# Side-chain swaps in a minibinder against a plasmid stabilization protein

The target is a bacterial plasmid stabilization system protein.

Target sequence: MKYSFHPEAEIEFIEAIEYYEERESGLGYDFAIEVYSAIERMIAFPKAWPIIEEDIRRSLVRRFPYGILYSAEKEGVCIVAVMHLHREPKYWKHRI

Starting binder sequence: MTKEELVKKVEEILEKYKDKYLKRDENGNPIVFDENGEEITKAEYIERIYDELIPIEDYIIKKGDEELLKVFNEEMGKVGEFLVEEFGDDWYR

Structure prediction before any mutation:
């Protein structure tokens, strides 16, 4: 089972890491670990998170106000967004 | 563990943190406390909530119980909504 990032989701992930690291040394690393841990759980249980729109599911990042939007595909998961929970709910729709 | 027992356990944890460890200052802003009644940061408060919830998730994952994991994830949505409502986008401090 494998995963991939939509290019815009990868940018969001990197930007969030930089944001947290600027707030506190090491916090960006902690955020990245929780994102990768969430992806590992998605790969193991691709249908265990609720569908929020069409075929897109959202898994919450532990300890941070972020969600990871993904589609469960036959050969893995596709990460559509790494989004702050206060963002406009459907800003990512053009990516699918 | 049954789905009902899981829901009750998550709800009891959340209720404890809402009722016992969160109070309001004169301006309506949240002030949060540990089990000893000492004021703590919101980051510490959030960390303690996750410290109680993560072992439950880990147990479910270890058992491979996907249906129970779906229920847990629905409950975690409620926890996330509470935390965002109370603390906005600044949890880490």
């Amino acid at each position: 089972m494998k995963y991939s990032f939509h290019p815009e989701a990868e940018i969001e992930f990197i930007e969030a890491i930089e944001y947290y690291e600027e707030r506190e040394s090491g916090l960006g690393y902690d955020f990245a670990i929780e994102v990768y841990s969430a992806i590992e759980r998605m790969i193991a249980f691709p249908k265990a998170w609720p569908i929020i729109e069409e075929d897109i599911r959202r898994s919450l990042v532990r300890r941070f106000p972020y969600g990871i939007l993904y589609s469960a595909e036959k050969e893995g998961v596709c990460i559509v967004a790494v989004m702050h929970l206060h963002r406009e709910p459907k800003y990512w729709k053009h990516r699918i | 563990m049954t789905k009902e027992e899981l829901v009750k356990k998550v709800e009891e944890i959340l209720e404890k943190y809402k009722d016992k460890y969160l109070k309001r200052d004169e301006n309506g802003n949240p002030i949060v406390f540990d089990e000893n009644g000492e004021e703590i940061t919101k980051a510490e408060y959030i960390e303690r909530i996750y410290d109680e919830l993560i072992p439950i998730e880990d147990y479910i994952i270890k058992k491979g119980d996907e249906e129970l994991l779906k229920v847990f994830n629905e409950e975690m949505g409620k926890v996330g909504e509470f935390l965002v409502e109370e603390f906005g986008d600044d949890w880490y401090r």

All structures and binding outcomes here are computed predictions, not measurements.

## 1. Binder position 66

What does aspartate in place of Glu66, in the binder's third helix, do?

Computed binding goes down sharply. Glu66 rests against the target's Phe45, whereas aspartate, with the same charge but one carbon fewer, hardly reaches it. Length seems to matter here, and the starting sequence remains the working design.

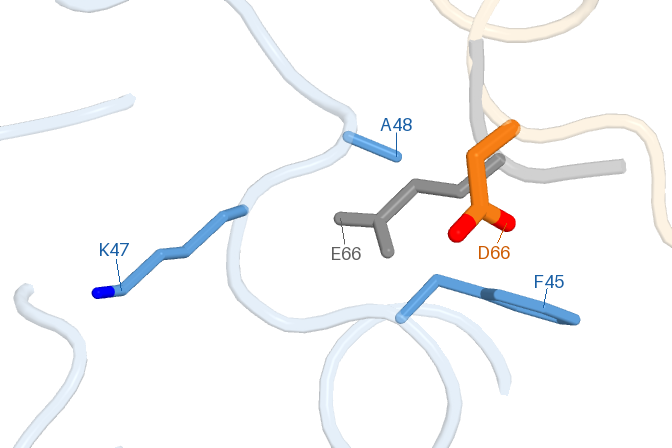
Aspartate (orange) in place of the binder's Glu66 (gray), with target residues Phe45, Lys47 and Ala48 in blue. The close-ups each come from a single predicted structure, whose polar contacts are dashed; only those that persist from model to model count as bonds in the text.

## 2. Binder positions 58 and 73

How does the binder fare with leucine in place of Asp58 in helix 2 and histidine in place of Asn73 in helix 3?

It ranks far lower, and neither swap is kept. Asp58 forms a salt bridge with the target's Arg62, while Asn73 hydrogen-bonds to the target's Trp49 and Ala48 backbone. Leucine cannot pair with a charge, and histidine may fit poorly, but no reliable bound structure emerges to test either idea.

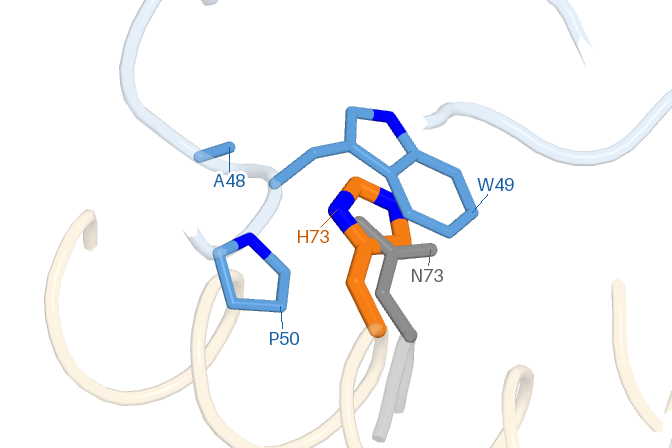
Histidine in place of Asn73, shown with the target's Ala48, Trp49 and Pro50.

## 3. Binder positions 58 and 92

What about methionine in place of Asp58, with leucine in place of Tyr92 in the binder's tail loop?

The modelled interaction gets weaker, so the working design stands. Methionine gives up the salt bridge to the target's Arg62 and finds no lasting partner. Leucine keeps tyrosine's contact with the target's Leu27 and adds Tyr20. The lost charge pair is the likelier cause, though the swaps are not tested separately.

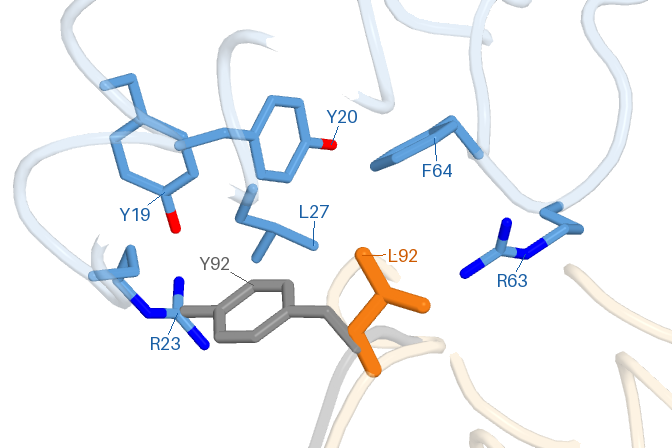
Leucine in place of Tyr92, with target residues including Tyr20, Arg23 and Leu27.

## 4. Binder positions 51 and 93

What follows from leucine in place of Asp51 in helix 2 and phenylalanine in place of Arg93 at the binder's end?

The pair is computed to be strongly unfavorable and is dropped. Asp51 makes a salt bridge with the target's Arg63, whereas Arg93 only grazes the target's Arg23. Removing the acid plausibly costs more, but the new complex is too uncertain to say.

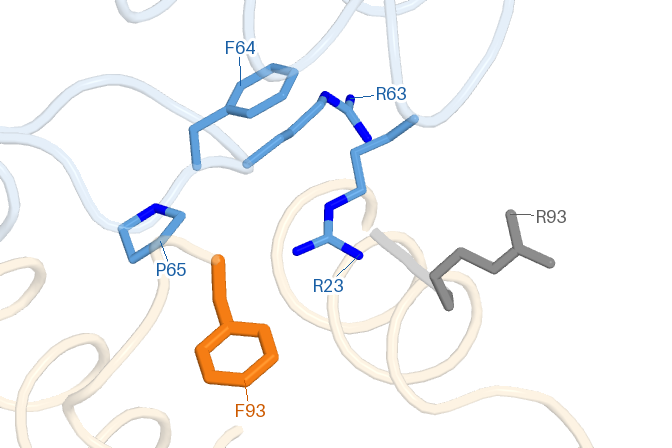
Phenylalanine in place of Arg93, overlaid on the earlier pose with the target's Arg23, Arg63, Phe64 and Pro65.

## 5. Binder position 47

How does glutamine in place of Glu47, in helix 2, compare?

This design ranks much lower and is set aside. Glutamine still lies against the target's Arg63, but a neutral hydrogen bond replaces the salt bridge. The binder's Asp51 and Asp58 also lose their bridges to the target's Arg63 and Arg62, although its Asp89 gains a hydrogen bond to the target's His84. The charge at 47 may help hold a wider network together.

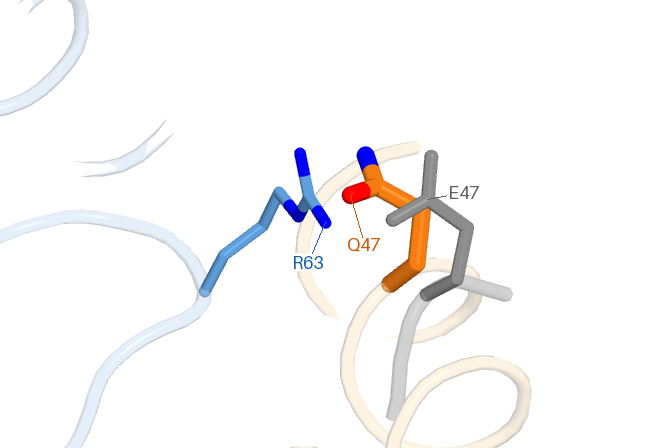
Glutamine in place of Glu47, beside the target's Arg63.

## 6. Binder positions 50 and 69

What is the effect of phenylalanine in place of Tyr50 in helix 2, together with glutamine in place of Leu69 in helix 3?

Computed binding falls steeply, leaving the working design unchanged. Both new residues keep the old target partners: Arg62 and Arg63 for position 50, Phe45 and Ala48 for position 69. Elsewhere, the binder's Glu57 settles against the target's Arg41, but its Asp58 loses the bridge to Arg62 and its Asn73 the hydrogen bond to Trp49. Polar glutamine may suit a nonpolar patch poorly, though tyrosine's missing hydroxyl could also matter.

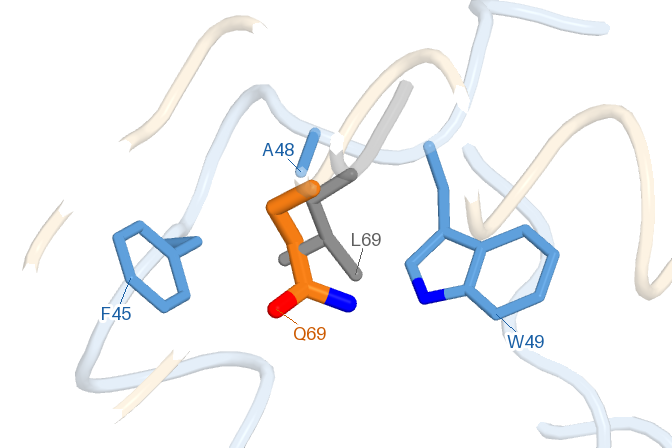
Glutamine in place of Leu69, near the target's Phe45, Ala48 and Trp49.

## 7. Binder positions 47 and 69

What happens with arginine in place of Glu47 and glutamine in place of Leu69?

The modelled interaction becomes far weaker, and both swaps are discarded. No dependable pose is found. Arginine would put a positive charge where glutamate pairs with the target's Arg63, and glutamine would make the contact with the target's Phe45 and Ala48 more polar. Either could contribute.

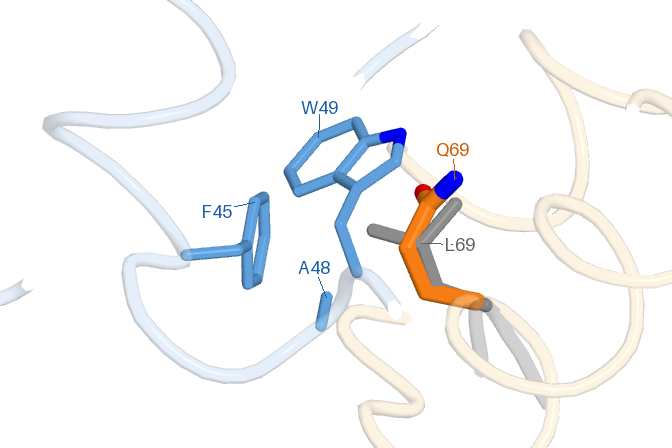
Glutamine in place of Leu69, superimposed on the earlier pose by the target's Phe45, Ala48 and Trp49.

## 8. Binder positions 57 and 91

Where does a design rank with glutamine in place of Glu57 in helix 2 and leucine in place of Trp91 in the tail loop?

It ranks far below the working design, which stays. Glu57 bridges the target's Arg41 and Arg62, and Trp91 lies across the target's Arg63, Phe64 and Pro65. The swaps remove a charge and a broad ring together, and without a trustworthy structure their effects cannot be separated.

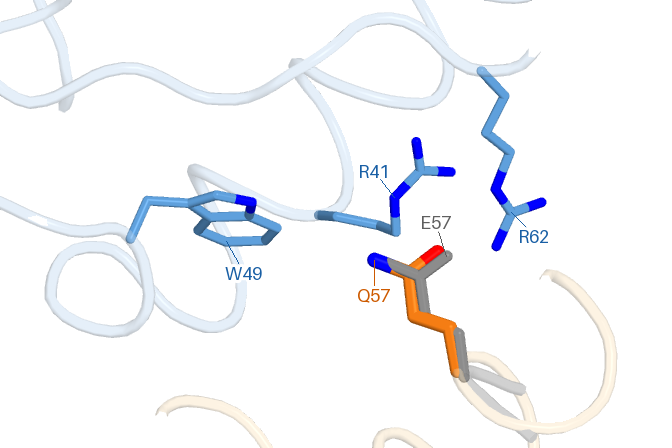
Glutamine in place of Glu57, overlaid on the earlier pose with the target's Arg41, Trp49 and Arg62.

## 9. Binder positions 74 and 92

What comes of leucine in place of Glu74 in helix 3, plus arginine in place of Tyr92?

Computed binding goes up, and this becomes the working design. Glu74 has no consistent target partner, but leucine meets the target's nonpolar Pro50. Arginine keeps the contact with the target's Leu27 and adds Phe64, as its long side chain can lie along such surfaces. The binder's Asp89 also gains a hydrogen bond to the target's His84. Broader packing probably helps, though neither swap can be credited alone.

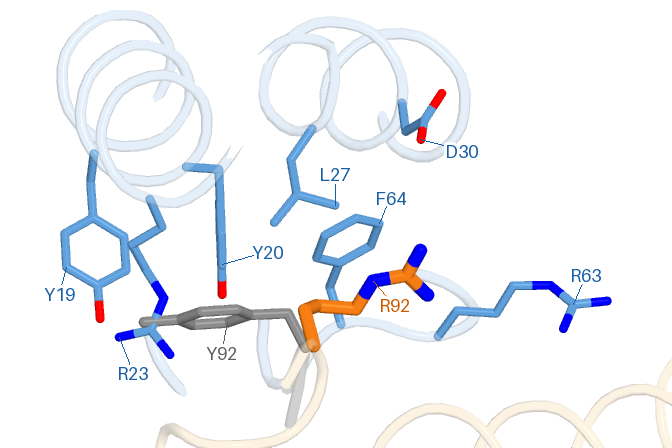
Arginine in place of Tyr92, among target residues including Tyr20, Leu27, Arg63 and Phe64.

## 10. Binder positions 51 and 66

How does the new working design respond to serine in place of Asp51 and aspartate in place of Glu66?

The combination is computed to be highly unfavorable and is not retained. Its placement on the target is uncertain. Serine lacks the charge that pairs with the target's Arg63, but the shorter residue near the target's Phe45 is already costly alone in design 1, so this reveals little about position 51.

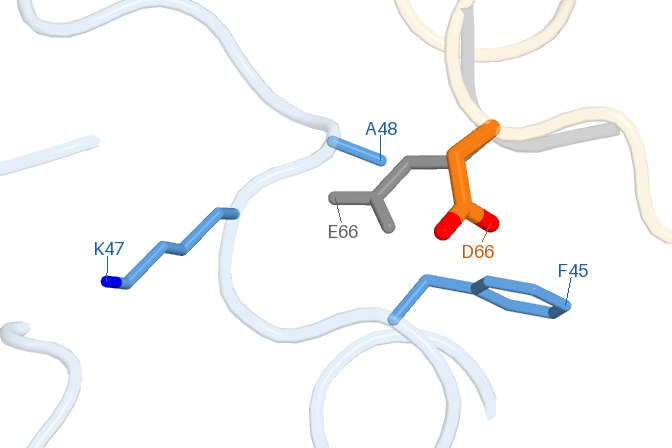
Aspartate in place of Glu66, laid over the earlier pose with the target's Phe45, Lys47 and Ala48.

## 11. Binder position 47

What does leucine in place of Glu47 change?

The design ranks lower, so glutamate stays. Leucine still touches the target's Arg63 but loses the salt bridge and a backbone hydrogen bond to it. Farther away, the binder's Val84 leaves the target's His86, and its Asp89 shifts from the target's His84 to His86. Packing alone apparently cannot replace the charge.

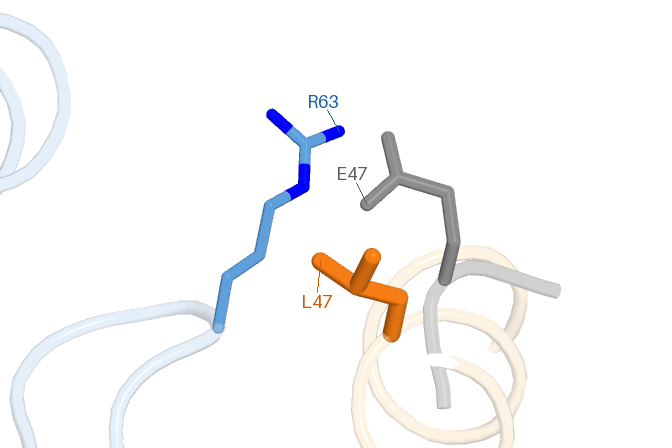
Leucine in place of Glu47, next to the target's Arg63.

## 12. Binder position 91

What does leucine in place of Trp91 do on its own?

The modelled interaction weakens greatly, and tryptophan is retained. Of the target's Arg63, Phe64 and Pro65, leucine reaches only the proline. The binder also loses Glu47's packing and Asp51's salt bridge with the target's Arg63, along with Val84's contact with the target's His86. The large ring seems to support the surrounding interface, and its loss could be enough to explain design 8.

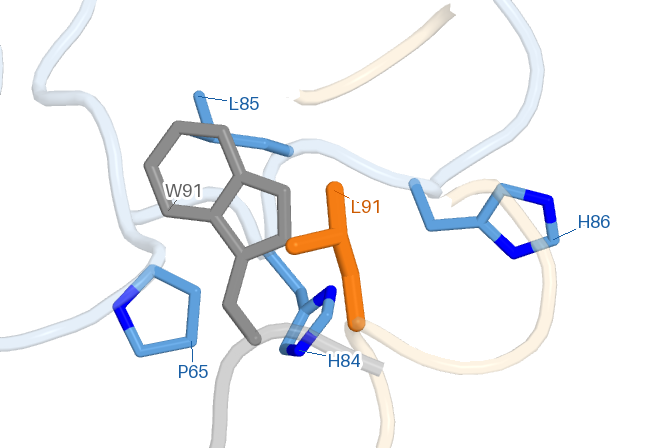
Leucine in place of Trp91, with the old binder laid onto the new pose near the target's Pro65, His84, Leu85 and His86.

## 13. Binder positions 64 and 69

What results from leucine in place of Gly64, in the loop before helix 3, with glutamine in place of Leu69?

Computed binding drops a long way, and the working design holds. Gly64 only brushes the target's Phe45, while Leu69 sits against it and Ala48. Leucine might strain a turn suited to glycine, but there is no credible pose to inspect. Every design with Gln69 ranks far lower, although each carries another swap.

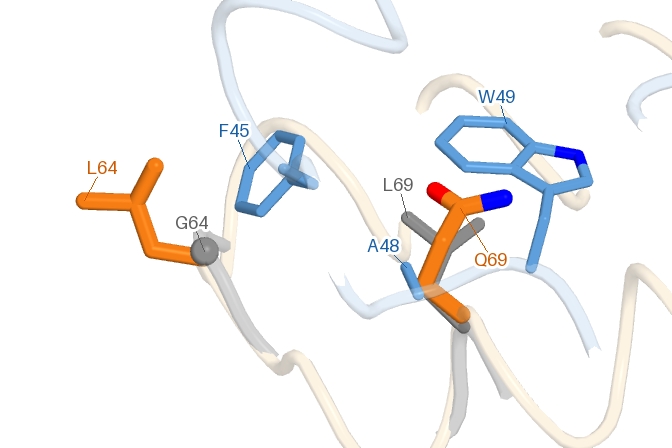
Glutamine in place of Leu69 and leucine in place of Gly64, overlaid on the earlier pose with the target's Phe45, Ala48 and Trp49.

## 14. Binder positions 51 and 57

How do glutamine in place of Asp51 and lysine in place of Glu57 fare?

Together they rank much lower and are left behind. The original acids pair with the target's Arg63, Arg41 and Arg62. Neutralizing one and reversing the other probably turns attraction toward repulsion, though the prediction gives no firm arrangement to confirm it.

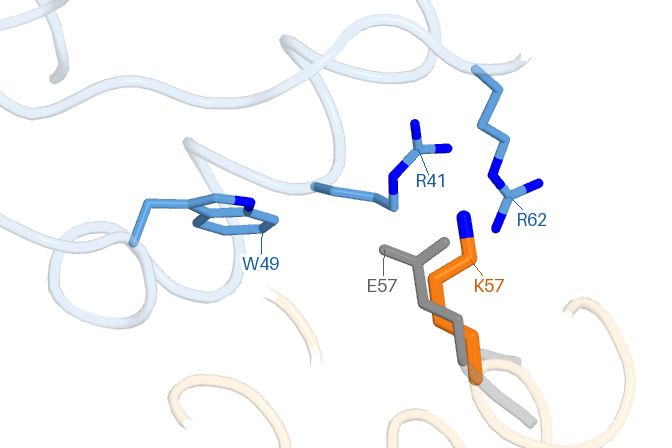
Lysine in place of Glu57, superimposed on the earlier pose with the target's Arg41, Trp49 and Arg62.

## 15. Binder positions 80 and 93

What about alanine in place of Gly80 in helix 3 and asparagine in place of Arg93?

The modelled interaction gets stronger, and both swaps enter the working design. Gly80 makes no persistent target contact, while alanine just reaches the target's Leu60 and Leu85 and generally favors a helix. Arg93 now sits close to the target's like-charged Arg23, which neutral asparagine only skims. Reduced repulsion, a steadier helix or both may account for the gain.

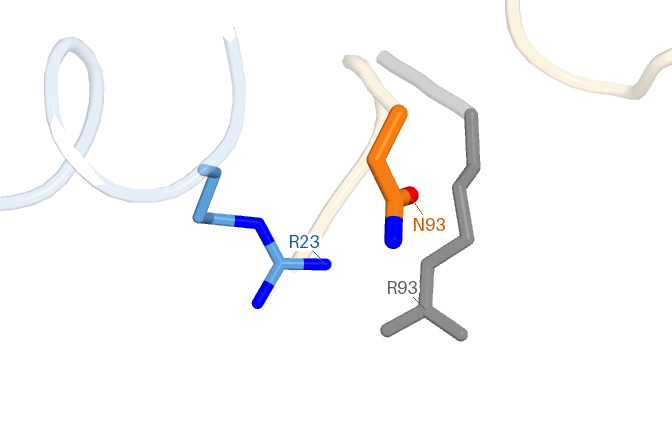
Asparagine in place of Arg93, beside the target's Arg23.

## 16. Binder position 47

What is the result of aspartate in place of Glu47?

The swap is computed to be favorable and is kept. Aspartate loses glutamate's packing against the target's Arg63 but preserves the salt bridge and backbone hydrogen bond. The binder's Arg92 also gains a hydrogen bond to that arginine's backbone. Given the glutamine and leucine results, negative charge appears to matter more here than length.

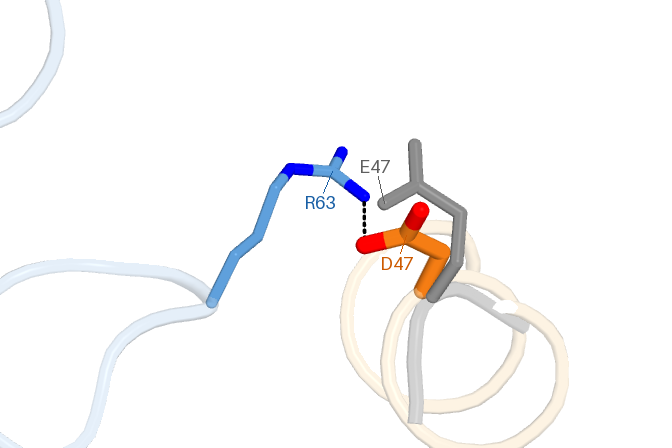
Aspartate in place of Glu47, beside the target's Arg63.

## The resulting binder

Design 16 is the best overall, with a confidently modelled interface and predicted binding far above the start. It carries Asp47, Leu74, Ala80, Arg92 and Asn93.

Final binder sequence: MTKEELVKKVEEILEKYKDKYLKRDENGNPIVFDENGEEITKAEYIDRIYDELIPIEDYIIKKGDEELLKVFNLEMGKVAEFLVEEFGDDWRN

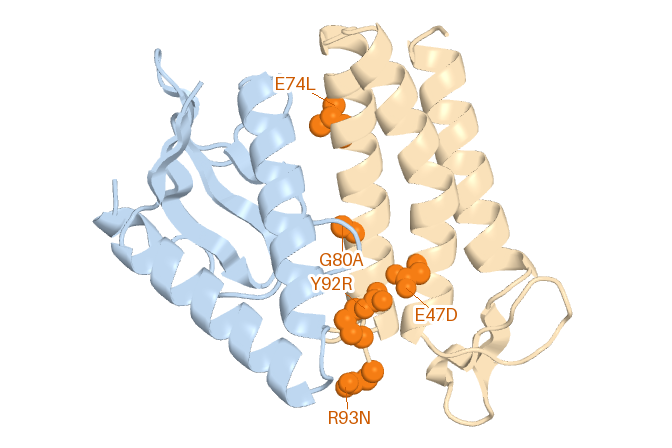
The whole final complex, with the target pale blue, the binder pale orange and the side chains that differ from the start as orange spheres.

## What this target wants from a binder

The predictions favor an acidic helix 2 facing the target's Arg41, Arg62 and Arg63. The binder's Asp47, Asp51, Glu57 and Asp58 supply the salt bridges, with Tyr50 and Ile54 packing alongside. Only position 47 is tested alone, and there aspartate is preferred.

Around the target's Phe45, Ala48, Trp49 and Pro50, the favored binder has nonpolar Ile61, Leu69 and Leu74, a glutamate long enough to reach from position 66, and Asn73 for hydrogen bonds.

In the binder's tail, the predictions favor a broad tryptophan at 91 over the target's Arg63, Phe64 and Pro65. Arg92, neutral Asn93 and nearby Ala80 also belong to the best design, though each arrives with a second swap.

The changes to avoid, by these predictions, are removing or reversing the helix 2 acids, shortening Glu66 and shrinking Trp91. On less direct evidence, so are a polar residue at binder position 69 and a positive charge beside the target's Arg23.